Reading a nanobody interface on a CXXC zinc binding protein

The target is a CXXC motif containing zinc binding protein from Strongyloidoidea, possibly just one domain of it, and the binder is a nanobody. All structures and outcomes here are computed, and no change in binding has been checked by experiment.

Target: MPVFALQIKCNLNGIDKLYVDDNVSFRWYLKLKCSSCGEEENKWKYVVFEETQDTAKGRSECHLIEKCFLCGRQNTLEIKGNSFKEYVSEKNEEYQTIVEFDCRGLEPTAFDFRNHWVAVAADSGIVFDDVDLTEKLWTEYDEKMERCVEISELESKFIVLKK

Starting nanobody: QVKLEESGGGLVQAGGSLRLSCAASGSIDSLFAMGWFRQAPGKEREFVADIALLGEKAYYADSVKGRFTIYRDNYKNTVYLQMNSLKPEDTAVYYCNAQDRFLKTRYWGQGTQVTVSS

A model of the two together, with the target as the first chain:
């Protein structure tokens, strides 16, 4: 059963780290493909860690249950609660894993950053909350260091982790 | 690699206005902010204003807020500082600077003198 890692990459200038505001309530916007038949809807869906659903066969908690319209297979996605990580300036401009998904019959194919991110300024430690990355560019001001700070060149991808 | 050329400084009476210009040339594709610092004789250089080049959001020191306006020419790599209601304490050398997306340091201009007489 494959685990997919969401990796993001960006250029942090004057920023020490970037993370989602609240791991339990953050909306992870994804595009998903059925692994069995390859059907992919051209619509964004979101999953939230604190919003769980029970499977018909057990008491397993998952964050998305859906039936493929084309092939009828019941597919599931679970956000791995022990997998949340920050994007850190020590590996600036490199892909870093920020969350993992345990998928059955689904393959995530795209991620949309949107808003509700948090950025922490390098050196000053000023916290910028409610950071909006919808346009994949964010600029603000570090009053202590008397400079603009920026997050740019945002990219994302999914990789399969071997277990 | 980036050259900043300031202009527009001079002598003005208190209550008057001046407009400073800073033109950037060279390898400018990676600049994301431009702005102004100033340094009065015997004092440390202090922040005046910055503008983010994309989105054009402006930031001001408290001492100039409401009196100074920083803005950008959309078709030139030029940033302006409109200084209104000038006071003698605004007397300083004004330095243009630019921030580069891939560098930790700034580019600096040579400075332009602003003198406000009482």
């Amino acid at each position: 059963m494959p685990v997919f890692a969401l990796q993001i990459k960006c250029n942090l200038n004057g920023i020490d780290k970037l993370y989602v505001d609240d791991n339990v309530s953050f909306r992870w916007y994804l595009k998903l493909k059925c692994s069995s038949c390859g059907e992919e809807e051209n619509k964004w869906k979101y999953v939230v860690f604190e919003e769980t659903q029970d499977t018909a066969k057990g008491r397993s908690e998952c964050h998305l249950i859906e039936k493929c319209f084309l092939c009828g297979r019941q597919n599931t996605l679970e956000i791995k609660g022990n997998s949340f990580k920050e994007y850190v300036s020590e590996k600036n401009e490199e892909y870093q894993t920020i969350v993992e998904f345990d998928c059955r019959g689904l393959e995530p194919t795209a991620f949309d950053f949107r808003n509700h991110w948090v950025a922490v300024a390098a050196d000053s430690g000023i916290v910028f909350d409610d950071v909006d990355l919808t346009e994949k560019l964010w600029t603000e001001y570090d009053e202590k260091m008397e400079r603009c700070v920026e997050i740019s060149e945002l990219e994302s991808k999914f990789i399969v982790l071997k277990k | 690699q980036v050259k900043l050329e300031e202009s527009g400084g001079g002598l003005v009476q208190a209550g008057g206005s001046l407009r400073l210009s800073c033109a950037a040339s060279g390898s400018i594709d990676s600049l994301f902010a431009m702005g102004w610092f100033r340094q009065a004789p015997g004092k440390e250089r202090e922040f005046v204003a910055d503008i983010a080049l994309l989105g054009e959001k402006a930031y001001y020191a408290d001492s100039v807020k409401g009196r100074f306006t920083i803005y950008r020419d959309n078709y030139k790599n030029t940033v302006y500082l409109q200084m209104n209601s000038l006071k003698p304490e605004d007397t300083a050398v004004y330095y243009c600077n630019a921030q580069d997306r891939f560098l930790k340091t700034r580019y600096w201009g040579q400075g332009t003198q602003v003198t406000v007489s009482s």

Residues are numbered sequentially along each chain, not by an antibody scheme. The nanobody sits mainly on the target's strands. Its CDR1 lies against target Cys148, while CDR2 and framework residue Phe47 cover the stretch from target Leu137 to Glu146. CDR3 reaches target Asn11, Asn13 and residues from Glu146 to Glu153. Each mutant is compared with the reference, the best design so far, and its substitutions are all in the nanobody.

1. What happens with histidine in place of Phe32 and glutamate in place of Arg106? In CDR1, Phe32 packs against target Asn13, Cys148, Val149 and Glu150. In CDR3, Arg106 hydrogen-bonds to the backbone of target Glu146. Result: the mutant ranks far worse and cannot be placed reliably. A more polar ring may pack poorly, or the new negative charge may repel Glu146; the pair cannot be separated.

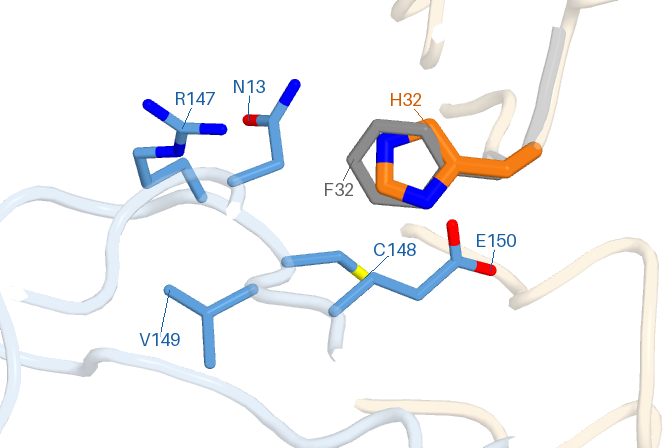
Histidine in place of Phe32, overlaid on the reference pose near target Asn13 and Cys148, with the old side chain gray, the new one orange and target residues blue. In every panel, a dashed line is a polar contact in that particular model; the text follows the consensus of the predictions, so the two can differ.

2. How does CDR3 respond to histidine in place of Phe102 and methionine in place of Lys104? Phe102 rests on target Glu153, while Lys104 has no lasting contact. Result: the ranking is about the same. His102 hydrogen-bonds to target Glu93, and Met104 grazes target Gly14 and Arg147. The nanobody loses backbone bonds to target Asn13, so gains and losses may cancel.

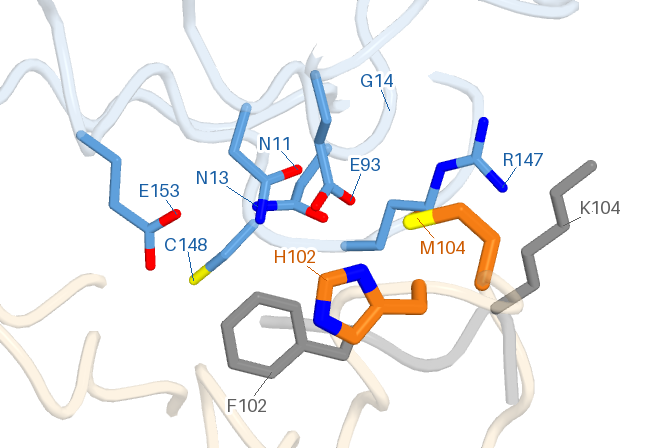
Histidine at 102 and methionine at 104, with target Gly14, Glu93, Arg147 and Glu153.

3. What about threonine in place of Phe32 and tyrosine in place of Asp100? Phe32 covers the target patch around Cys148, and the backbone of CDR3's Asp100 bonds to target Asn13. Result: this pair ranks far worse, with no trustworthy pose. Threonine may be too small to cover that patch, though the bulky tyrosine could also be responsible.

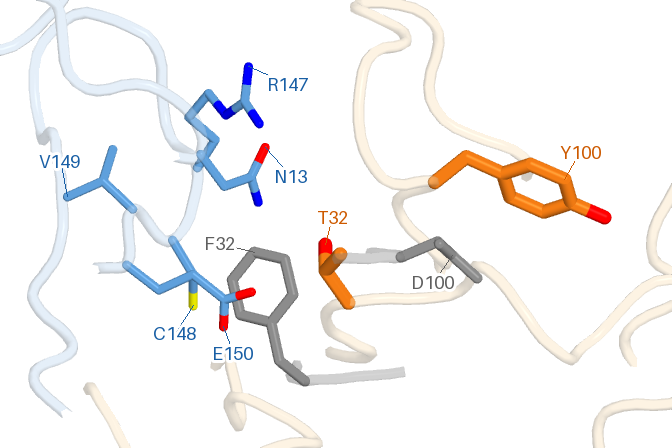
Threonine at 32 and tyrosine at 100, with target Asn13, Cys148 and Glu150.

4. What comes of phenylalanine in place of Ala52 and arginine in place of Phe102? Ala52, in CDR2, touches target Thr139, and Phe102 touches target Glu153. Result: the mutant ranks roughly level with the reference. Phe52 still lies against Thr139, and Arg102 finds no steady partner. There seems to be room for a ring at 52, with no evident benefit.

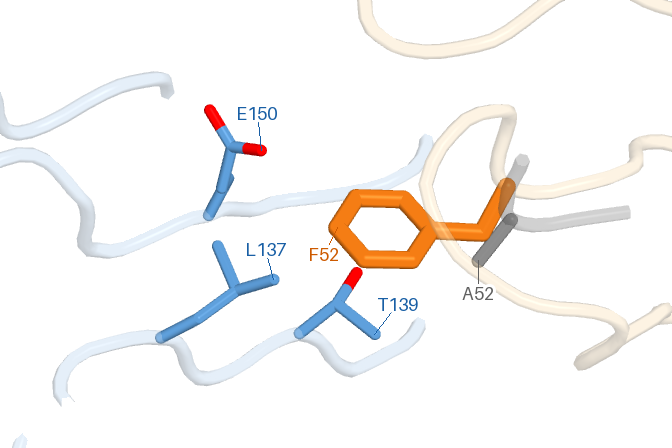
Phenylalanine in place of Ala52, with target Leu137, Thr139 and Glu150.

5. Does anything change with serine in place of Asp29 and tyrosine in place of Phe102? Asp29, in CDR1, has no regular target contact, while Phe102 meets target Glu153. Result: the ranking hardly moves. Ser29 also stays clear, and Tyr102 only brushes target Asn11 and Glu93. Both positions appear peripheral.

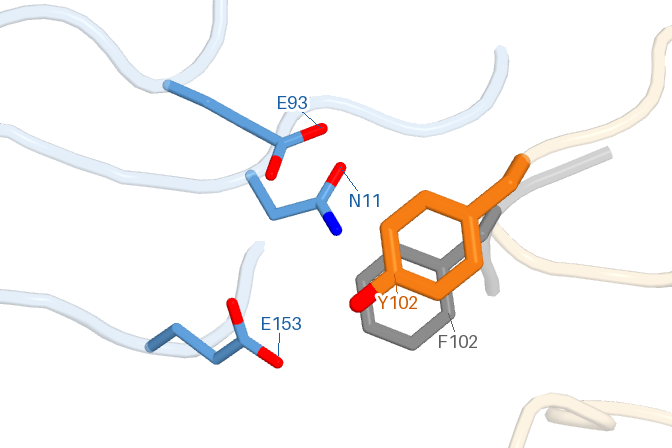
Tyrosine in place of Phe102, with target Asn11, Glu93 and Glu153.

6. How do valine in place of Ala33 and threonine in place of Arg101 fare? CDR1's Ala33 sits against target Cys148. CDR3's Arg101 makes backbone hydrogen bonds to target Asn11 and Asn13 and a salt bridge with target Glu150. Result: the mutant ranks far worse, and its placement is uncertain. Valine may crowd Cys148, and threonine cannot supply the salt bridge; either could matter.

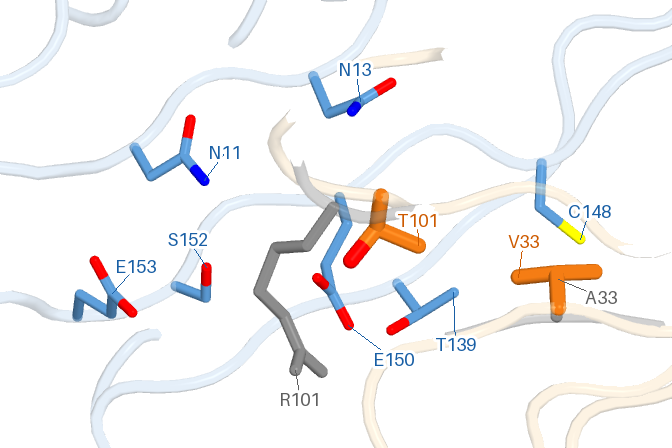
Valine at 33 and threonine at 101, overlaid on the reference pose near target Asn11, Cys148 and Glu150.

7. What does arginine do in place of Lys57? This CDR2 lysine forms a salt bridge with target Glu140. Result: there is no real change in rank. Arg57 keeps the bridge and adds a hydrogen bond to the backbone of target Thr139, while CDR3 loses backbone bonds to target Asn13. Either positive side chain seems to serve.

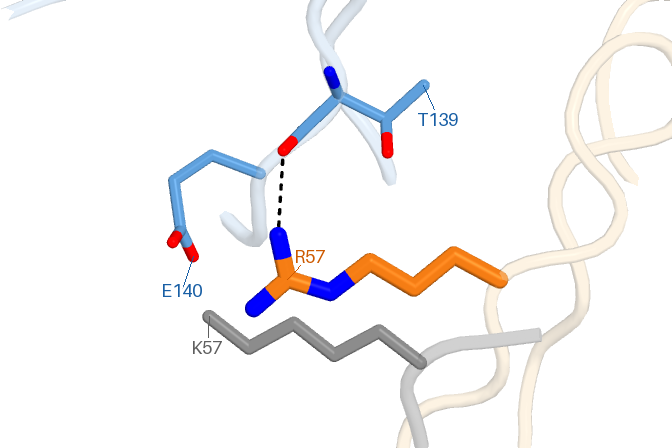
Arginine in place of Lys57, with target Thr139 and Glu140.

8. What follows from leucine in place of Arg101? The arginine links CDR3 to target Asn11, Asn13 and Glu150. Result: the mutant ranks worse. Leu101 makes only glancing contact with Asn13, and the salt bridge is gone. New hydrogen bonds from nanobody Asp50 and Tyr59 apparently do not compensate, suggesting that this acidic area suits a long, positive side chain.

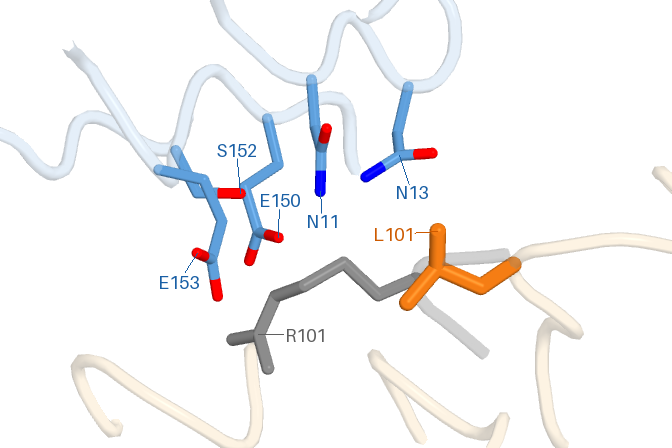
Leucine in place of Arg101, with target Asn11, Asn13 and Glu150.

9. What is the effect of glutamate in place of Tyr59? This CDR2 ring packs against target Glu140, Tyr141 and Cys148. Result: the substitution ranks far worse on its own, leaving no dependable pose. It probably removes a broad packing surface while bringing a negative charge close to Glu140.

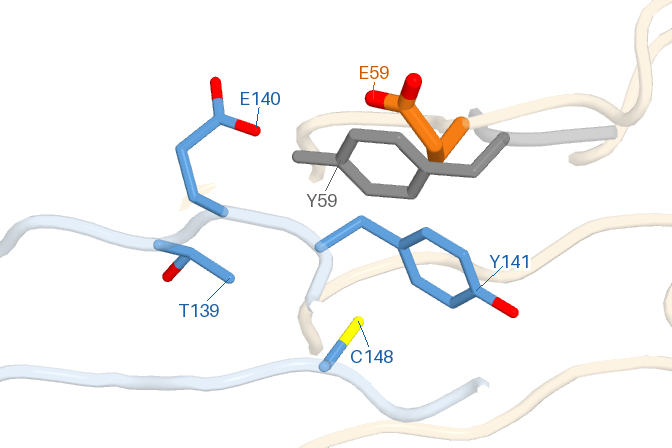
Glutamate in place of Tyr59, with target Glu140, Tyr141 and Cys148.

10. How does lysine compare in place of Arg106? The arginine donates a hydrogen bond to the backbone of target Glu146. Result: the mutant ranks better and becomes the reference, so Lys106 is carried forward. Lysine makes the same bond, and the contacts do not explain the gain. Both residues are positive, unlike the glutamate in mutant 1.

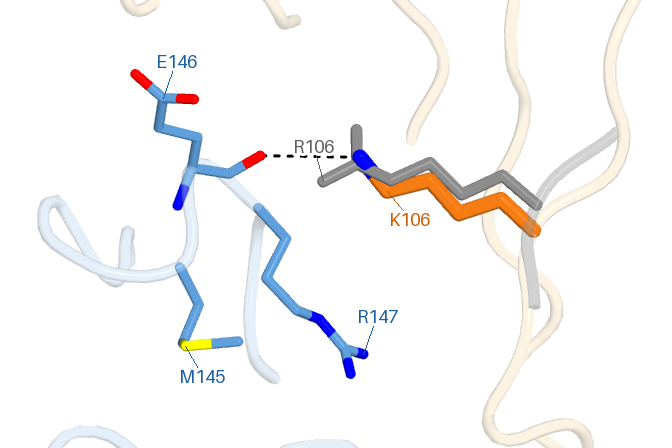
Lysine in place of Arg106, with target Met145, Glu146 and Arg147.

11. What happens with isoleucine in place of Asp100? The aspartate touches the target only through a backbone bond to Asn13. Result: the two designs rank about equally. Ile100 has no steady contact, and CDR3 loses bonds to target Asn11 and Asn13. Nanobody Asp50 and Tyr59 gain hydrogen bonds, which may offset this. The aspartate itself looks dispensable.

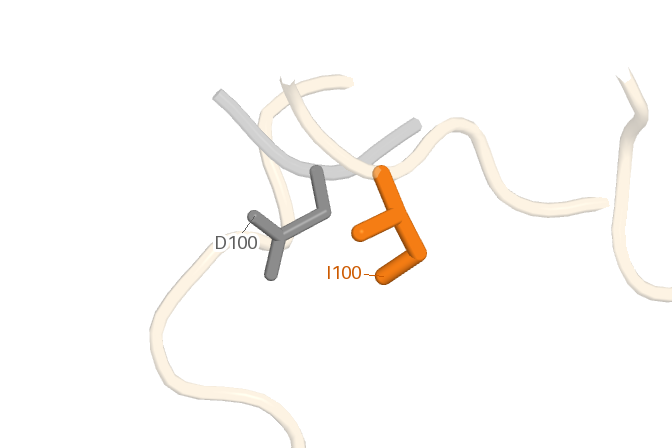
Isoleucine in place of Asp100, with no target residue close enough to draw.

12. What about asparagine in place of Tyr59 and glycine in place of Leu103? In this reference, Tyr59 lies on target Tyr141 and Cys148, and the backbone of CDR3's Leu103 bonds to target Asn13. Result: the mutant ranks far worse, without a convincing pose. Losing the ring is a plausible cause, given mutant 9, but glycine could also loosen CDR3.

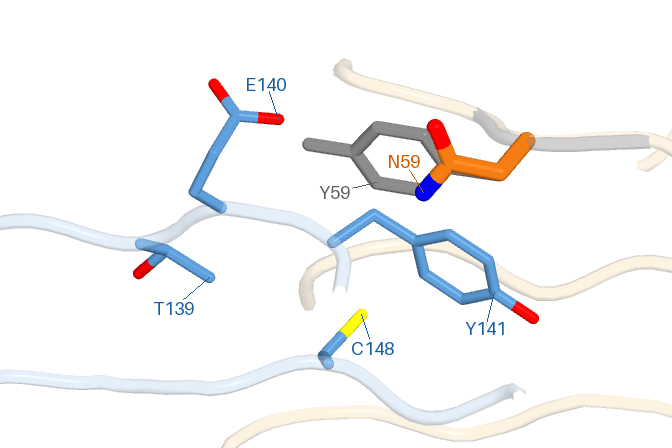
Asparagine in place of Tyr59, overlaid on the reference pose near target Tyr141 and Cys148.

13. What does serine do in place of Phe102? The ring now rests against target Asn11 and Glu153. Result: the ranking is essentially unchanged. Ser102 makes no lasting contact, and CDR3 again sheds backbone bonds to Asn11 and Asn13. Together with the histidine, arginine and tyrosine mutants, this suggests that position 102 contributes little.

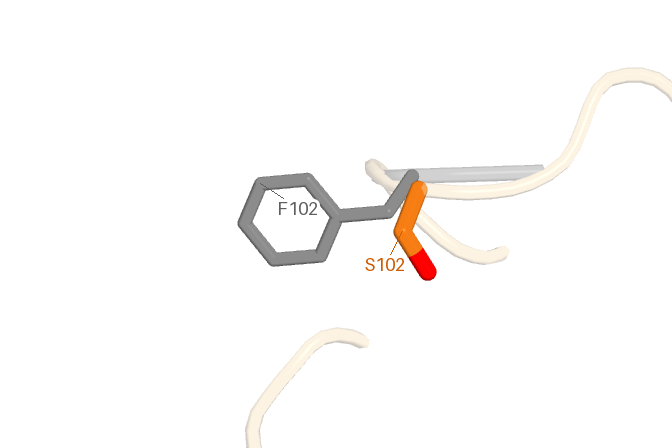
Serine in place of Phe102, with the earlier binder overlaid on the new pose and no target residue near enough to draw.

14. How does CDR1 respond to isoleucine in place of Leu31 and tyrosine in place of Phe32? Leu31 has no steady contact, while Phe32 packs against target Asn13 and Cys148 through Glu150. Result: this mutant ranks better, and both substitutions enter the reference. Ile31 stays clear of the target. Tyr32 still packs on Asn13 and Cys148 and adds a hydrogen bond to the Cys148 backbone. Keeping a large ring, which histidine and threonine did not, while adding a hydroxyl may explain the gain, though neither substitution is tested alone.

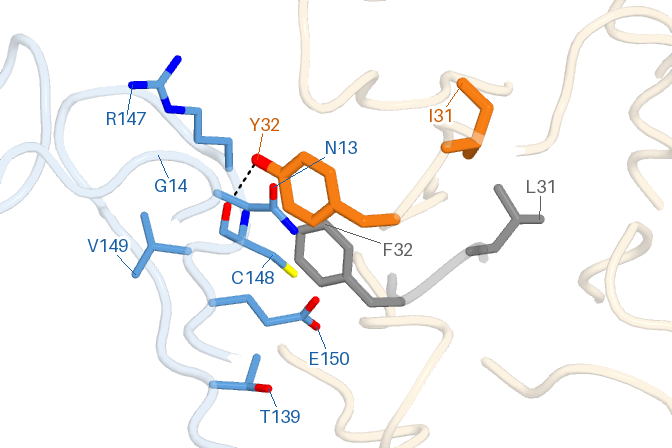
Isoleucine at 31 and tyrosine at 32, with target Asn13, Arg147, Cys148 and Glu150.

15. What comes of isoleucine in place of Asp50 and glutamate in place of Gln99? CDR2's Asp50 packs against and hydrogen-bonds to target Tyr141, and CDR3's Gln99 lies on target Arg147. Result: the pair ranks far worse. Ile50 keeps the packing but loses the bond, while Glu99 retains Arg147 and adds packing and a hydrogen bond at target Cys148. Salt bridges from nanobody Arg101 to target Glu93 and nanobody Lys104 to target Asp123 disappear. These losses may explain the drop, but neither substitution can be singled out.

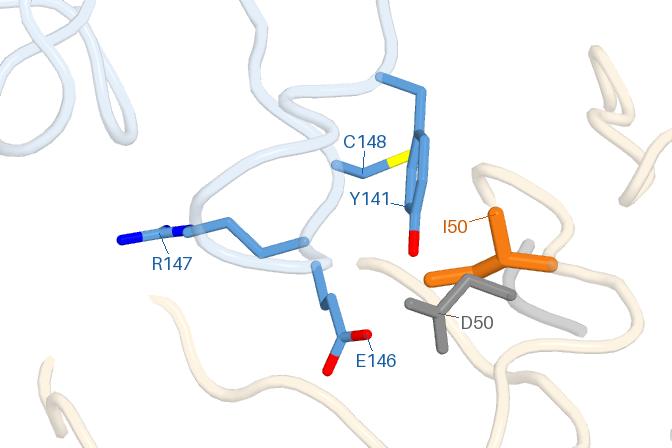
Isoleucine in place of Asp50, with target Tyr141, Glu146, Arg147 and Cys148.

The best design is mutant 14, which carries Ile31, Tyr32 and Lys106. It ranks far better than the start, and its interface is predicted with confidence.

Final nanobody: QVKLEESGGGLVQAGGSLRLSCAASGSIDSIYAMGWFRQAPGKEREFVADIALLGEKAYYADSVKGRFTIYRDNYKNTVYLQMNSLKPEDTAVYYCNAQDRFLKTKYWGQGTQVTVSS

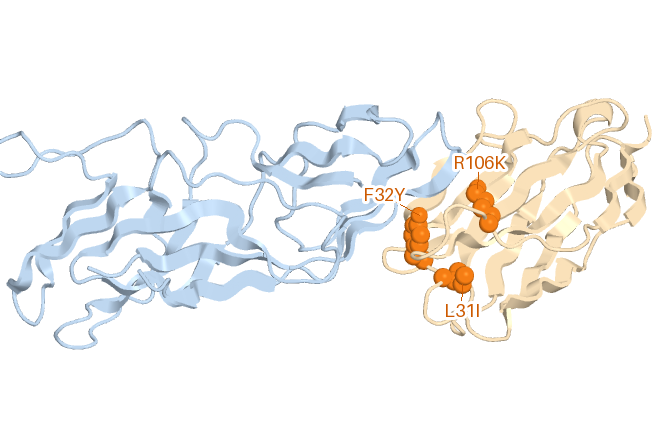
The final complex, with the target pale blue, the nanobody pale orange and the side chains that differ from the start as orange spheres.

What does this target want from a binder? The predictions favor aromatic cover around target Cys148: tyrosine at nanobody position 32, reaching target Asn13, and tyrosine at 59, spanning target Thr139 to Tyr141. They also favor positive side chains facing the surrounding acidic residues. In the final model, nanobody Arg101 pairs with target Glu93, and nanobody Lys106 bonds to the backbone of target Glu146. Nanobody Lys104 pairs with target Asp123, though an earlier mutant does without that lysine.

Nanobody position 102 accepts varied side chains, and 29, 52, 57 and 100 each tolerate at least one alternative. The clearest things to avoid are glutamate at 59 and leucine at 101. On evidence from paired substitutions only, the predictions also argue against histidine or threonine at 32 and glutamate at 106, and favor keeping the nanobody's small Ala33, its polar Asp50 and Gln99, and its Leu103.